Designing a minibinder against a bacterial GlcNAc-PI de-N-acetylase

The site on this bacterial GlcNAc-PI de-N-acetylase mixes two kinds of chemistry. Arginines and carboxylates, which are costly to strip of water, lie among aromatic and aliphatic side chains that favor burial. A binder has to cover the greasy groups while leaving the charged ones either solvated or paired. All the structures and binding outcomes described here are computed, and none has been measured.

The target sequence is: MEGIDFRGKRVLVVGAHPDDNDFGAGATVAKAAGQGAEVIYLIATAGQRGSSDENMTAERLSAMRRKEQGDAANVLGVREVHFLDYVDGELVPDIRLKEQIVKFIRRYRPDFVFTMDPSFFYYKNYGMVNHSDHRAIGEATLDACYPLARDLMSFPDHAREGLNPHKVKDLLLHSFVPENANFYVDVTDTFETKIKALSLHKSQVGDMQRVEKRMRDRAEVSGRLARCRYAESFVRLQLPD

The starting minibinder, 71 residues long, is: MTPEEIKELYVVLIVETHHAILEIEENHGEDPDGKEAIRLLKKLKKALSPGKMKHMMENGDDPFLGYHNSR

This is the structural model for those sequences.
């Protein structure tokens, strides 16, 4: 299992809500950026429903979480953060969402695309449902990478904007049930950068000591599997020509 | 054993099973006995992860922290 060399590479990270990318791949993102890669975030919603505070509004939370994501992304070395205008809880992997992702793929021409693993609807042993937005963004991104962005006849009007077909060669999926992981990134040198970035999602991380402990424990287990101190785990799909 | 010690036991078993699979794949992967050992070890590893996660949840140690914070 060979490591990734991010030097001179372009990375697109696609998530449903602010903080998704940072929890799933934040230390890998910091590693890629530190190697000089251009890292771009695409986030489908502003996480507008992610509060149990009776006095919070969707509009206010959206503004807070966009700022928090920008602050966290800056710490990680993310070059640009882009939000789509979808509503938290309402994502569907429809042709409109896929087209918007394809536009970003054709514009930024990434070597690597990271997203959320959509392969689980539920986790029967735990009574846990995979969030519908996580499934939707993961499915739409997979379809956008293969076959849509590479097909000449998929969204042919994109050519009028100078957005031509692009073949993503590597797709990396993260999930909270990592038992199917086939790839690990050694993040020993950037794990603490991830922790700093996560702390900036202040509306979401109420007990940062608990968050840090859980993320460190997870990274240590992945590190033991990968024979390093800290690792992040993925399903890596090396797509065909 | 404490809940943390039981969690560590699960982690040790998962890690050692994983590395045993890799060792057999590298050195005996074309051998019929090696293939059967890999099959059995993969089955064991598949059972250990849910056991660890169930144990963690029962002791307030949320294994899913960070994957759905938007609630």
């Amino acid at each position: 299992m060979e490591g990734i060399d991010f030097r001179g590479k372009r990375v697109l990270v696609v998530g449903a809500h602010p903080d998704d990318n940072d929890f799933g791949a934040g230390a890998t993102v910091a590693k890629a950026a530190g190697q000089g890669a251009e890292v771009i975030y695409l986030i489908a919603t502003a996480g507008q429903r992610g509060s149990s505070d009776e006095n919070m509004t969707a509009e206010r939370l959206s503004a807070m979480r966009r700022k928090e994501q920008g602050d966290a992304a800056n710490v990680l070395g993310v070059r640009e953060v882009h939000f789509l205008d979808y509503v938290d809880g309402e994502l569907v992997p429809d042709i409109r969402l896929k087209e918007q992702i394809v536009k970003f793929i054709r514009r930024y021409r990434p070597d690597f695309v990271f997203t959320m693993d959509p392969s689980f609807f539920y986790y029967k042993n735990y009574g846990m449902v995979n969030h519908s937005d996580h499934r939707a963004i993961g499915e739409a991104t997979l379809d956008a990478c293969y076959p849509l962005a590479r097909d000449l006849m998929s969204f042919p009007d994109h050519a009028r904007e100078g957005l031509n077909p692009h073949k993503v060669k590597d797709l990396l999926l993260h999930s909270f049930v990592p038992e199917n992981a086939n790839f690990y990134v050694d993040v020993t040198d950037t794990f603490e950068t991830k922790i700093k970035a996560l702390s900036l999602h202040k509306s979401q991380v109420g007990d940062m000591q608990r968050v840090e402990k859980r993320m460190r424990d997870r990274a240590e287990v992945s590190g033991r599997l990968a024979r390093c101190r800290y690792a992040e785990s993925f399903v890596r799909l090396q797509l065909p020509d | 054993m404490t809940p943390e010690e039981i969690k560590e036991l699960y982690v040790v078993l998962i890690v050692e099973t994983h590395h045993a699979i890799l060792e057999i794949e590298e050195n005996h992967g074309e051998d019929p006995d090696g293939k059967e050992a890999i099959r059995l070890l993969k089955k064991l590893k598949k059972a250990l992860s849910p056991g660890k996660m169930k144990h963690m949840m029962e002791n307030g140690d949320d294994p899913f922290l960070g994957y759905h914070n938007s609630r």

In the starting model, the binder's first helix lays Val11, Val15 and His18 against a target patch made of Val221, Arg224 and Leu225. Its second helix meets target Asn125, Tyr126 and Glu179, and its C-terminal loop runs past target Arg214 and Phe176. Each round makes changes to the incumbent, the best design so far, and is judged against it. Changes always refer to binder positions.

Round 1 tries V15E + M53F, which underperforms the starting design in silico by a wide margin. The variant cannot be placed reliably on the target, so only the old contacts offer clues. Binder Val15 rests against target Arg224 and Leu225, and binder Met53 against target Tyr126. A carboxylate may be poorly tolerated beside that leucine, or a rigid ring may not fit where methionine does.

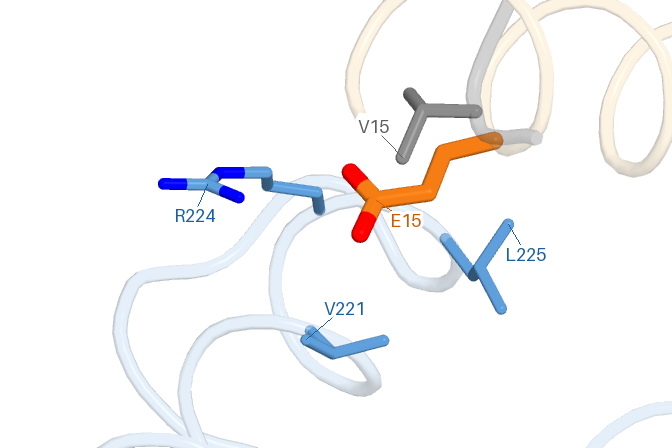
The V15E change is shown near target Val221, Arg224 and Leu225, with the old side chain in gray, the new one in orange and target residues in blue. Here and below, any dashes link polar atoms that lie close in one sampled model; some don't hold up in repeat predictions, and the text doesn't count them.

In round 2, V12T + D31E + L65I outperforms the incumbent in silico, and all three changes are carried forward. On the first helix, Val12 only grazes target Arg224, whereas the similarly shaped threonine brings a hydroxyl and forms a hydrogen bond with it. In the binder's terminal loop, Ile65 keeps leucine's packing against target Val211 and Arg214, gives up that against Arg210, and adds a backbone hydrogen bond to Arg218. Binder Arg71 also gains a hydrogen bond to target His131. Position 31 makes no lasting contact either way, so the new hydrogen bonds are the likelier explanation, though no single change can take the credit.

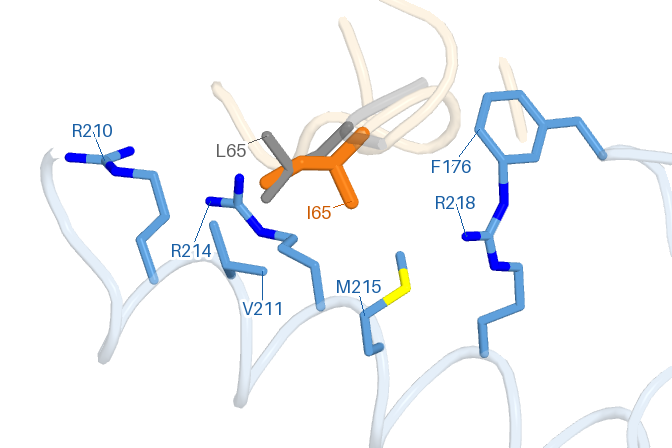
The L65I change is shown among target Phe176, Arg210, Val211, Arg214, Met215 and Arg218.

Round 3 brings H68I + S70Y, and the variant underperforms badly in silico. Binder position 68 lies against target Met128 as either residue. Ser70, however, has a hydrogen bond to target Gln204, while the tyrosine merely brushes target His131. The binder shifts, and its Met57 and Phe64 lose contact with target Tyr126 and Tyr123, respectively. One reading is that the loop cannot house the new pair without moving.

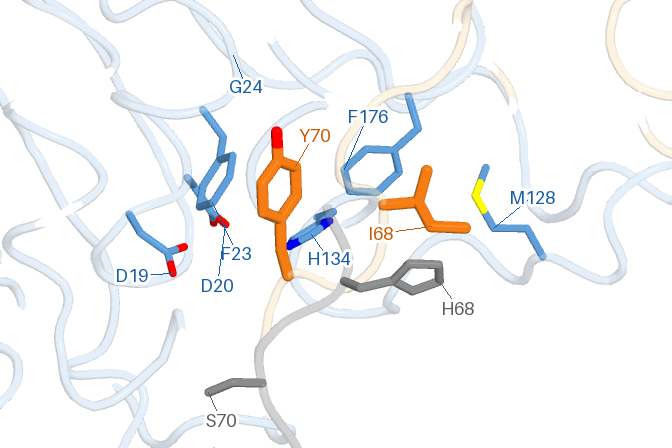
With the old binder laid onto the new pose, H68I + S70Y is shown near target Asp19, Phe23, Met128 and His134.

With E8F + P50I + P63L, round 4 underperforms in silico. Binder Glu8 forms a salt bridge with target Arg224, which phenylalanine hardly reaches. There are gains, as Ile50 settles against target Asn125 and the Leu63 backbone bonds to target Arg214. But binder Asp61 loses its salt bridge to that arginine, and Ile65 its bond to target Arg218. The new contacts apparently fail to repay the lost polar pairings.

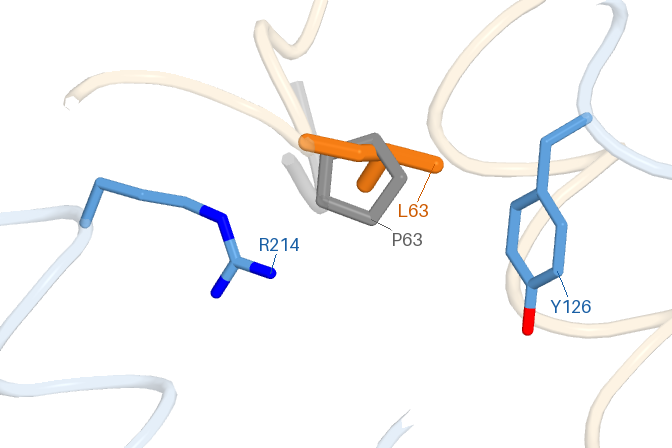
The P63L change is shown with target Tyr126 and Arg214.

Round 5 tests F64W + Y67H, which heavily underperforms the incumbent in silico. In the binder's loop, Phe64 nestles among target Phe120, Tyr123, Met128 and Phe176. Tryptophan keeps the latter two and meets target Pro178 as the pose moves. His67 stays against target Phe176 but lacks tyrosine's hydrogen bond to target His174. Both changes preserve an aromatic ring, which suggests that size and reach matter here as well.

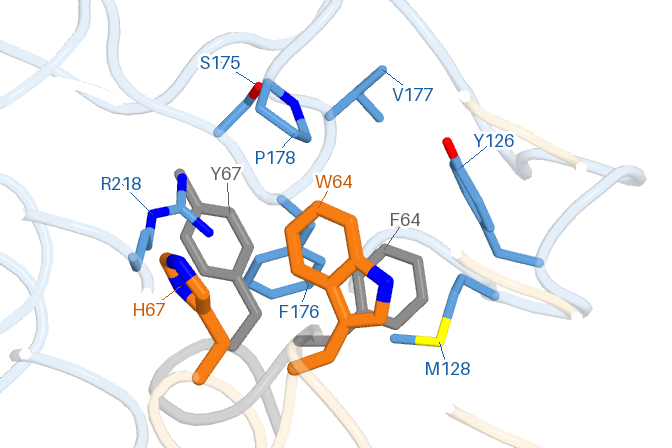
The F64W + Y67H changes are shown with target Tyr126, Met128, Ser175, Phe176 and Pro178.

K52N + G66L, in round 6, underperforms by a large margin in silico. On the second helix, Asn52 gives up lysine's salt bridge to target Glu179. In the loop, Gly66 scarcely meets target Phe23, while leucine presses against target Phe23, Phe176 and Met215 and pairs its backbone with that of Phe176. Yet the binder is displaced, again pulling Met57 and Phe64 away from the target's tyrosines. Filling one space may cost contacts elsewhere, although the missing salt bridge could also be responsible.

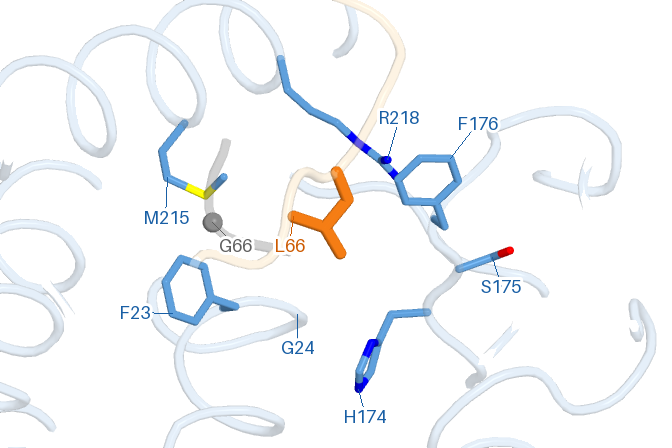
With the old binder laid onto the new pose, G66L is shown near target Phe23, Phe176 and Met215.

Round 7 makes D62H + Y67L and strongly underperforms in silico. No trustworthy pose emerges. In the incumbent, Asp62 only skims target Arg214, whereas Tyr67 bonds to target His174 and leans on Phe176. Leucine has neither ring nor hydroxyl, so losing tyrosine is the more plausible cause, in keeping with round 5.

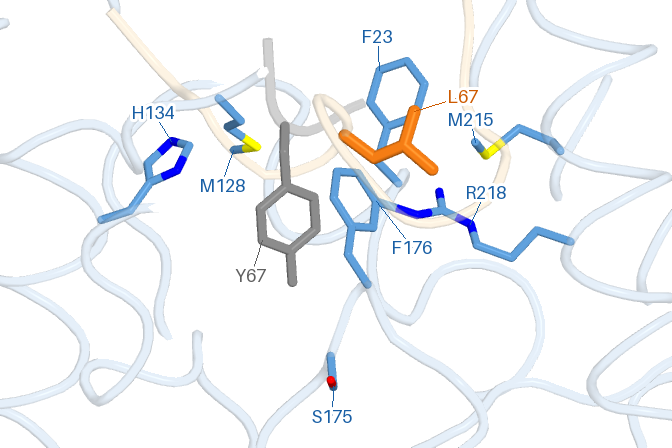
With the variant laid onto the earlier design's pose, Y67L is shown near target Phe23, Met128, Ser175 and Phe176.

For round 8 the changes are E8Q + I14K, and the design underperforms severely in silico. Its placement is again uncertain. Glutamine cannot reproduce the salt bridge from binder Glu8 to target Arg224. Binder Ile14 packs against target Glu179, so lysine might seem a natural partner, but both changes make the first helix more positive beside an arginine-rich target helix, which may be unfavorable.

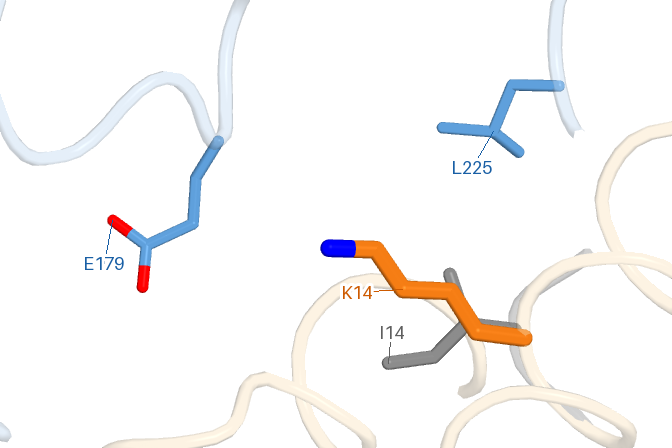
The I14K change is shown with target Glu179 and Leu225.

Round 9 introduces N69E + R71W, which underperforms greatly in silico. The variant has no dependable pose to inspect. In the incumbent, Asn69 and Arg71 both form hydrogen bonds with target His131, and Arg71 also pairs with target Asp88. Tryptophan removes the positive charge and glutamate adds a negative one, probably undoing the polar attachment of the binder's tail.

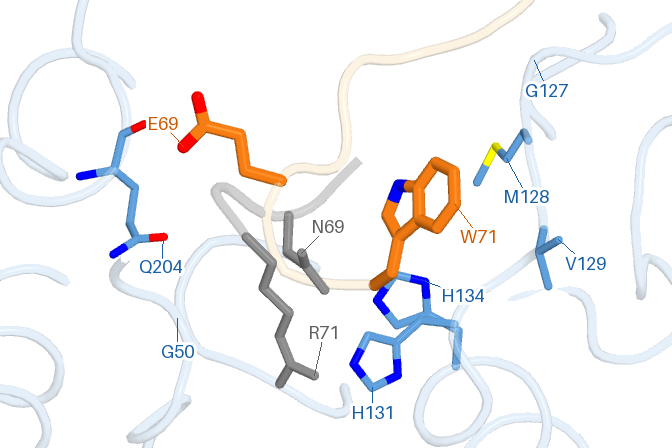
With the variant laid onto the earlier design's pose, N69E + R71W is shown near target Met128, His131, His134 and Gln204.

In round 10, T12V + F64N + S70R underperforms in silico, and the gap is large. Arg70 exchanges serine's hydrogen bond to target Gln204 for a salt bridge with target Asp19. Meanwhile Val12 forfeits the hydrogen bond to target Arg224, and the small, polar Asn64 no longer reaches target Phe120 or Tyr123. Binder Ile65 also loses its bond to target Arg218. Together these losses seem to outweigh the new ion pair.

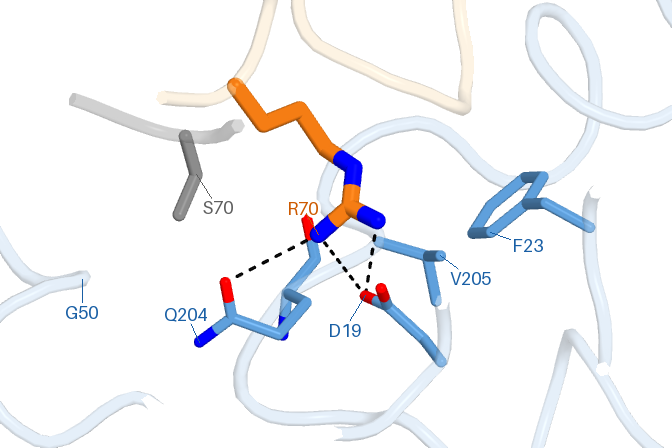
The S70R change is shown with target Asp19, Phe23 and Gln204.

Round 11 tries P50D + H68N, which outperforms the incumbent in silico and takes its place. On the second helix, Pro50 makes only glancing contact with target Tyr123 and Asn125. Aspartate forms hydrogen bonds with both, despite sitting near the like charge of target Glu179. Asn68 lies against target Met128 as histidine does. Offering acceptors to two polar side chains is the most visible gain, but the changes are not tested separately.

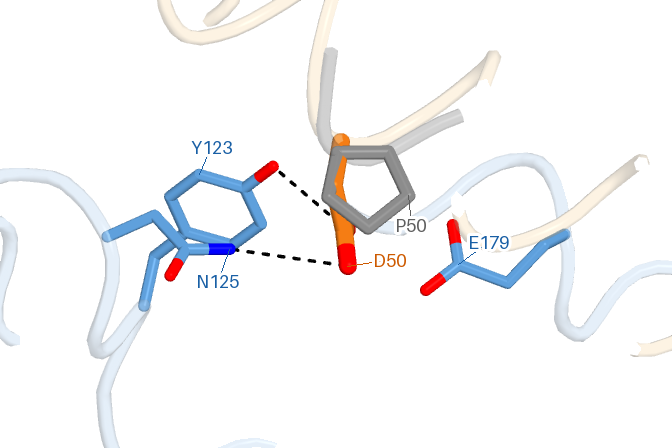
The P50D change is shown with target Tyr123, Asn125 and Glu179.

Round 12 applies K45A + D61P to this new incumbent and underperforms it sharply in silico. Binder position 45 has no persistent contact before or after. Proline, though, removes the salt bridge from Asp61 to target Arg214 and restricts the loop's backbone. Binder Ser49 also loses its hydrogen bond to target Glu179, and Phe64 parts from target Tyr123. A new backbone bond from binder Pro63 to target Arg214 appears to be a poor substitute.

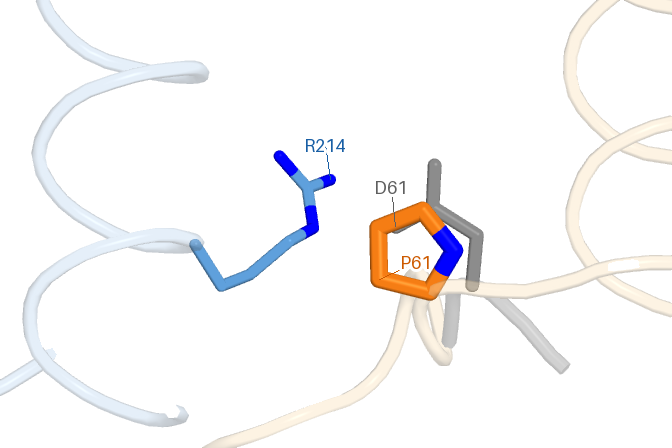
The D61P change is shown beside target Arg214.

M57Q + S70R, in round 13, performs about level with the incumbent in silico and is not kept. Gln57 rests on target Tyr126 as methionine does. Binder Ser70 has no steady partner in this incumbent, and arginine finds a salt bridge with target Asp20 while approaching the like charge of target Arg65. Attraction and repulsion may cancel. The result also hints that Arg70 is not the main problem in round 10, although the surrounding sequence differs.

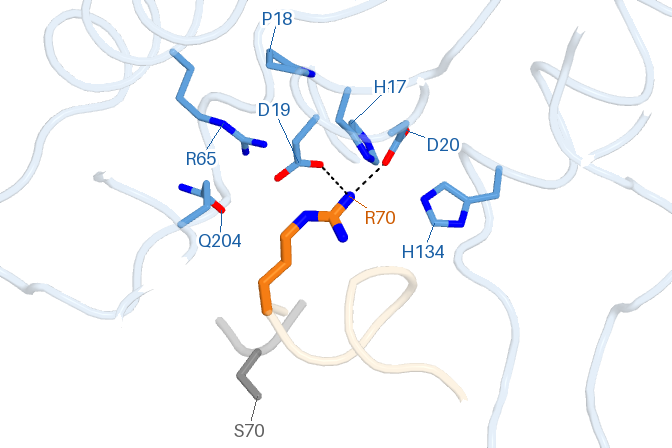
The S70R change is shown with target His17, Asp19, Asp20 and Arg65.

Round 14 combines K45I + G66M, which underperforms in silico. Binder position 45 again has no stable contact, while Met66 adds packing against target Phe23 and Met215. The contacts do not explain the decline. Since both larger residues tried at position 66 appear in poorer designs, the loop may need glycine's small size or backbone freedom.

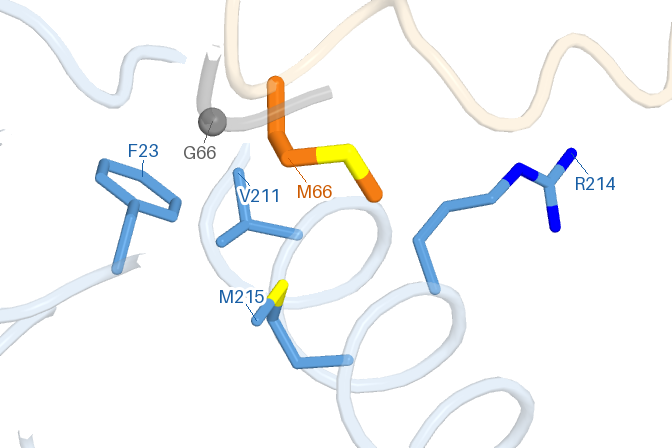
The G66M change is shown among target Phe23, Val211, Arg214 and Met215.

In round 15, E4R + D61G + D62A underperforms by a long way in silico. Binder Glu4 lightly touches target Lys213, and arginine finds no regular partner. Ala62 packs against target Arg214, but Gly61 abandons the salt bridge to it, and binder Ser49 again loses target Glu179. Removing three carboxylates and adding a cation probably suits this basic stretch of the target poorly.

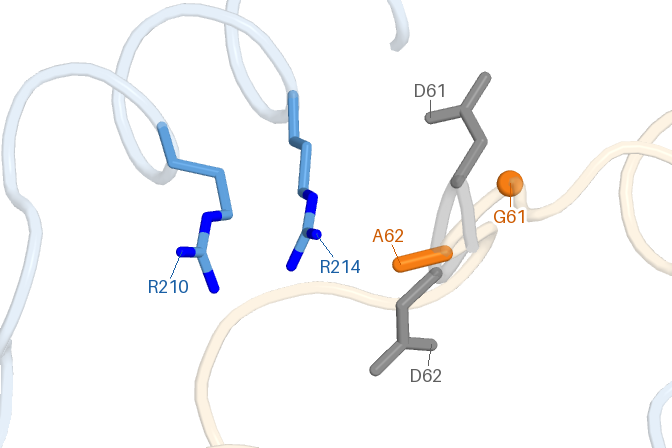
The D61G + D62A changes are shown with target Arg210 and Arg214.

The best design overall is the one from round 11, which carries V12T + D31E + P50D + L65I + H68N. It far outperforms the starting design in silico, and its interface is predicted with confidence.

Its sequence is: MTPEEIKELYVTLIVETHHAILEIEENHGEEPDGKEAIRLLKKLKKALSDGKMKHMMENGDDPFIGYNNSR

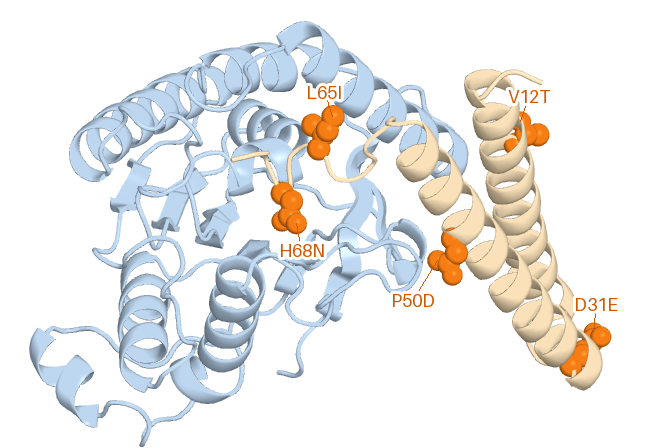
The whole final complex is shown with the target in pale blue, the binder in pale orange and the side chains that differ from the start as orange spheres.

Because every round makes several changes, the preferences of single positions remain inferences. On the binder's first helix, the predictions favor small hydrophobic side chains at 11 and 15 against target Val221 and Leu225, with a carboxylate at 8 and a hydroxyl at 12 for target Arg224. On the second helix, they favor hydrogen-bonding groups: Ser49 for target Glu179, and Asp50 for target Tyr123 and Asn125.

In the binder's terminal loop, the predictions favor an acid at 61 for target Arg214, phenylalanine at 64 and tyrosine at 67 around target Phe176, isoleucine at 65 against target Val211, and glycine at 66. The tail fares best with polar residues, including Asn69 and an Arg71 that reaches target Asp88. The predictions disfavor making the binder more positive beside the target's arginine-rich helix, putting charge into the first helix's hydrophobic face, and adding bulk that gains local contacts while moving the loop out of place.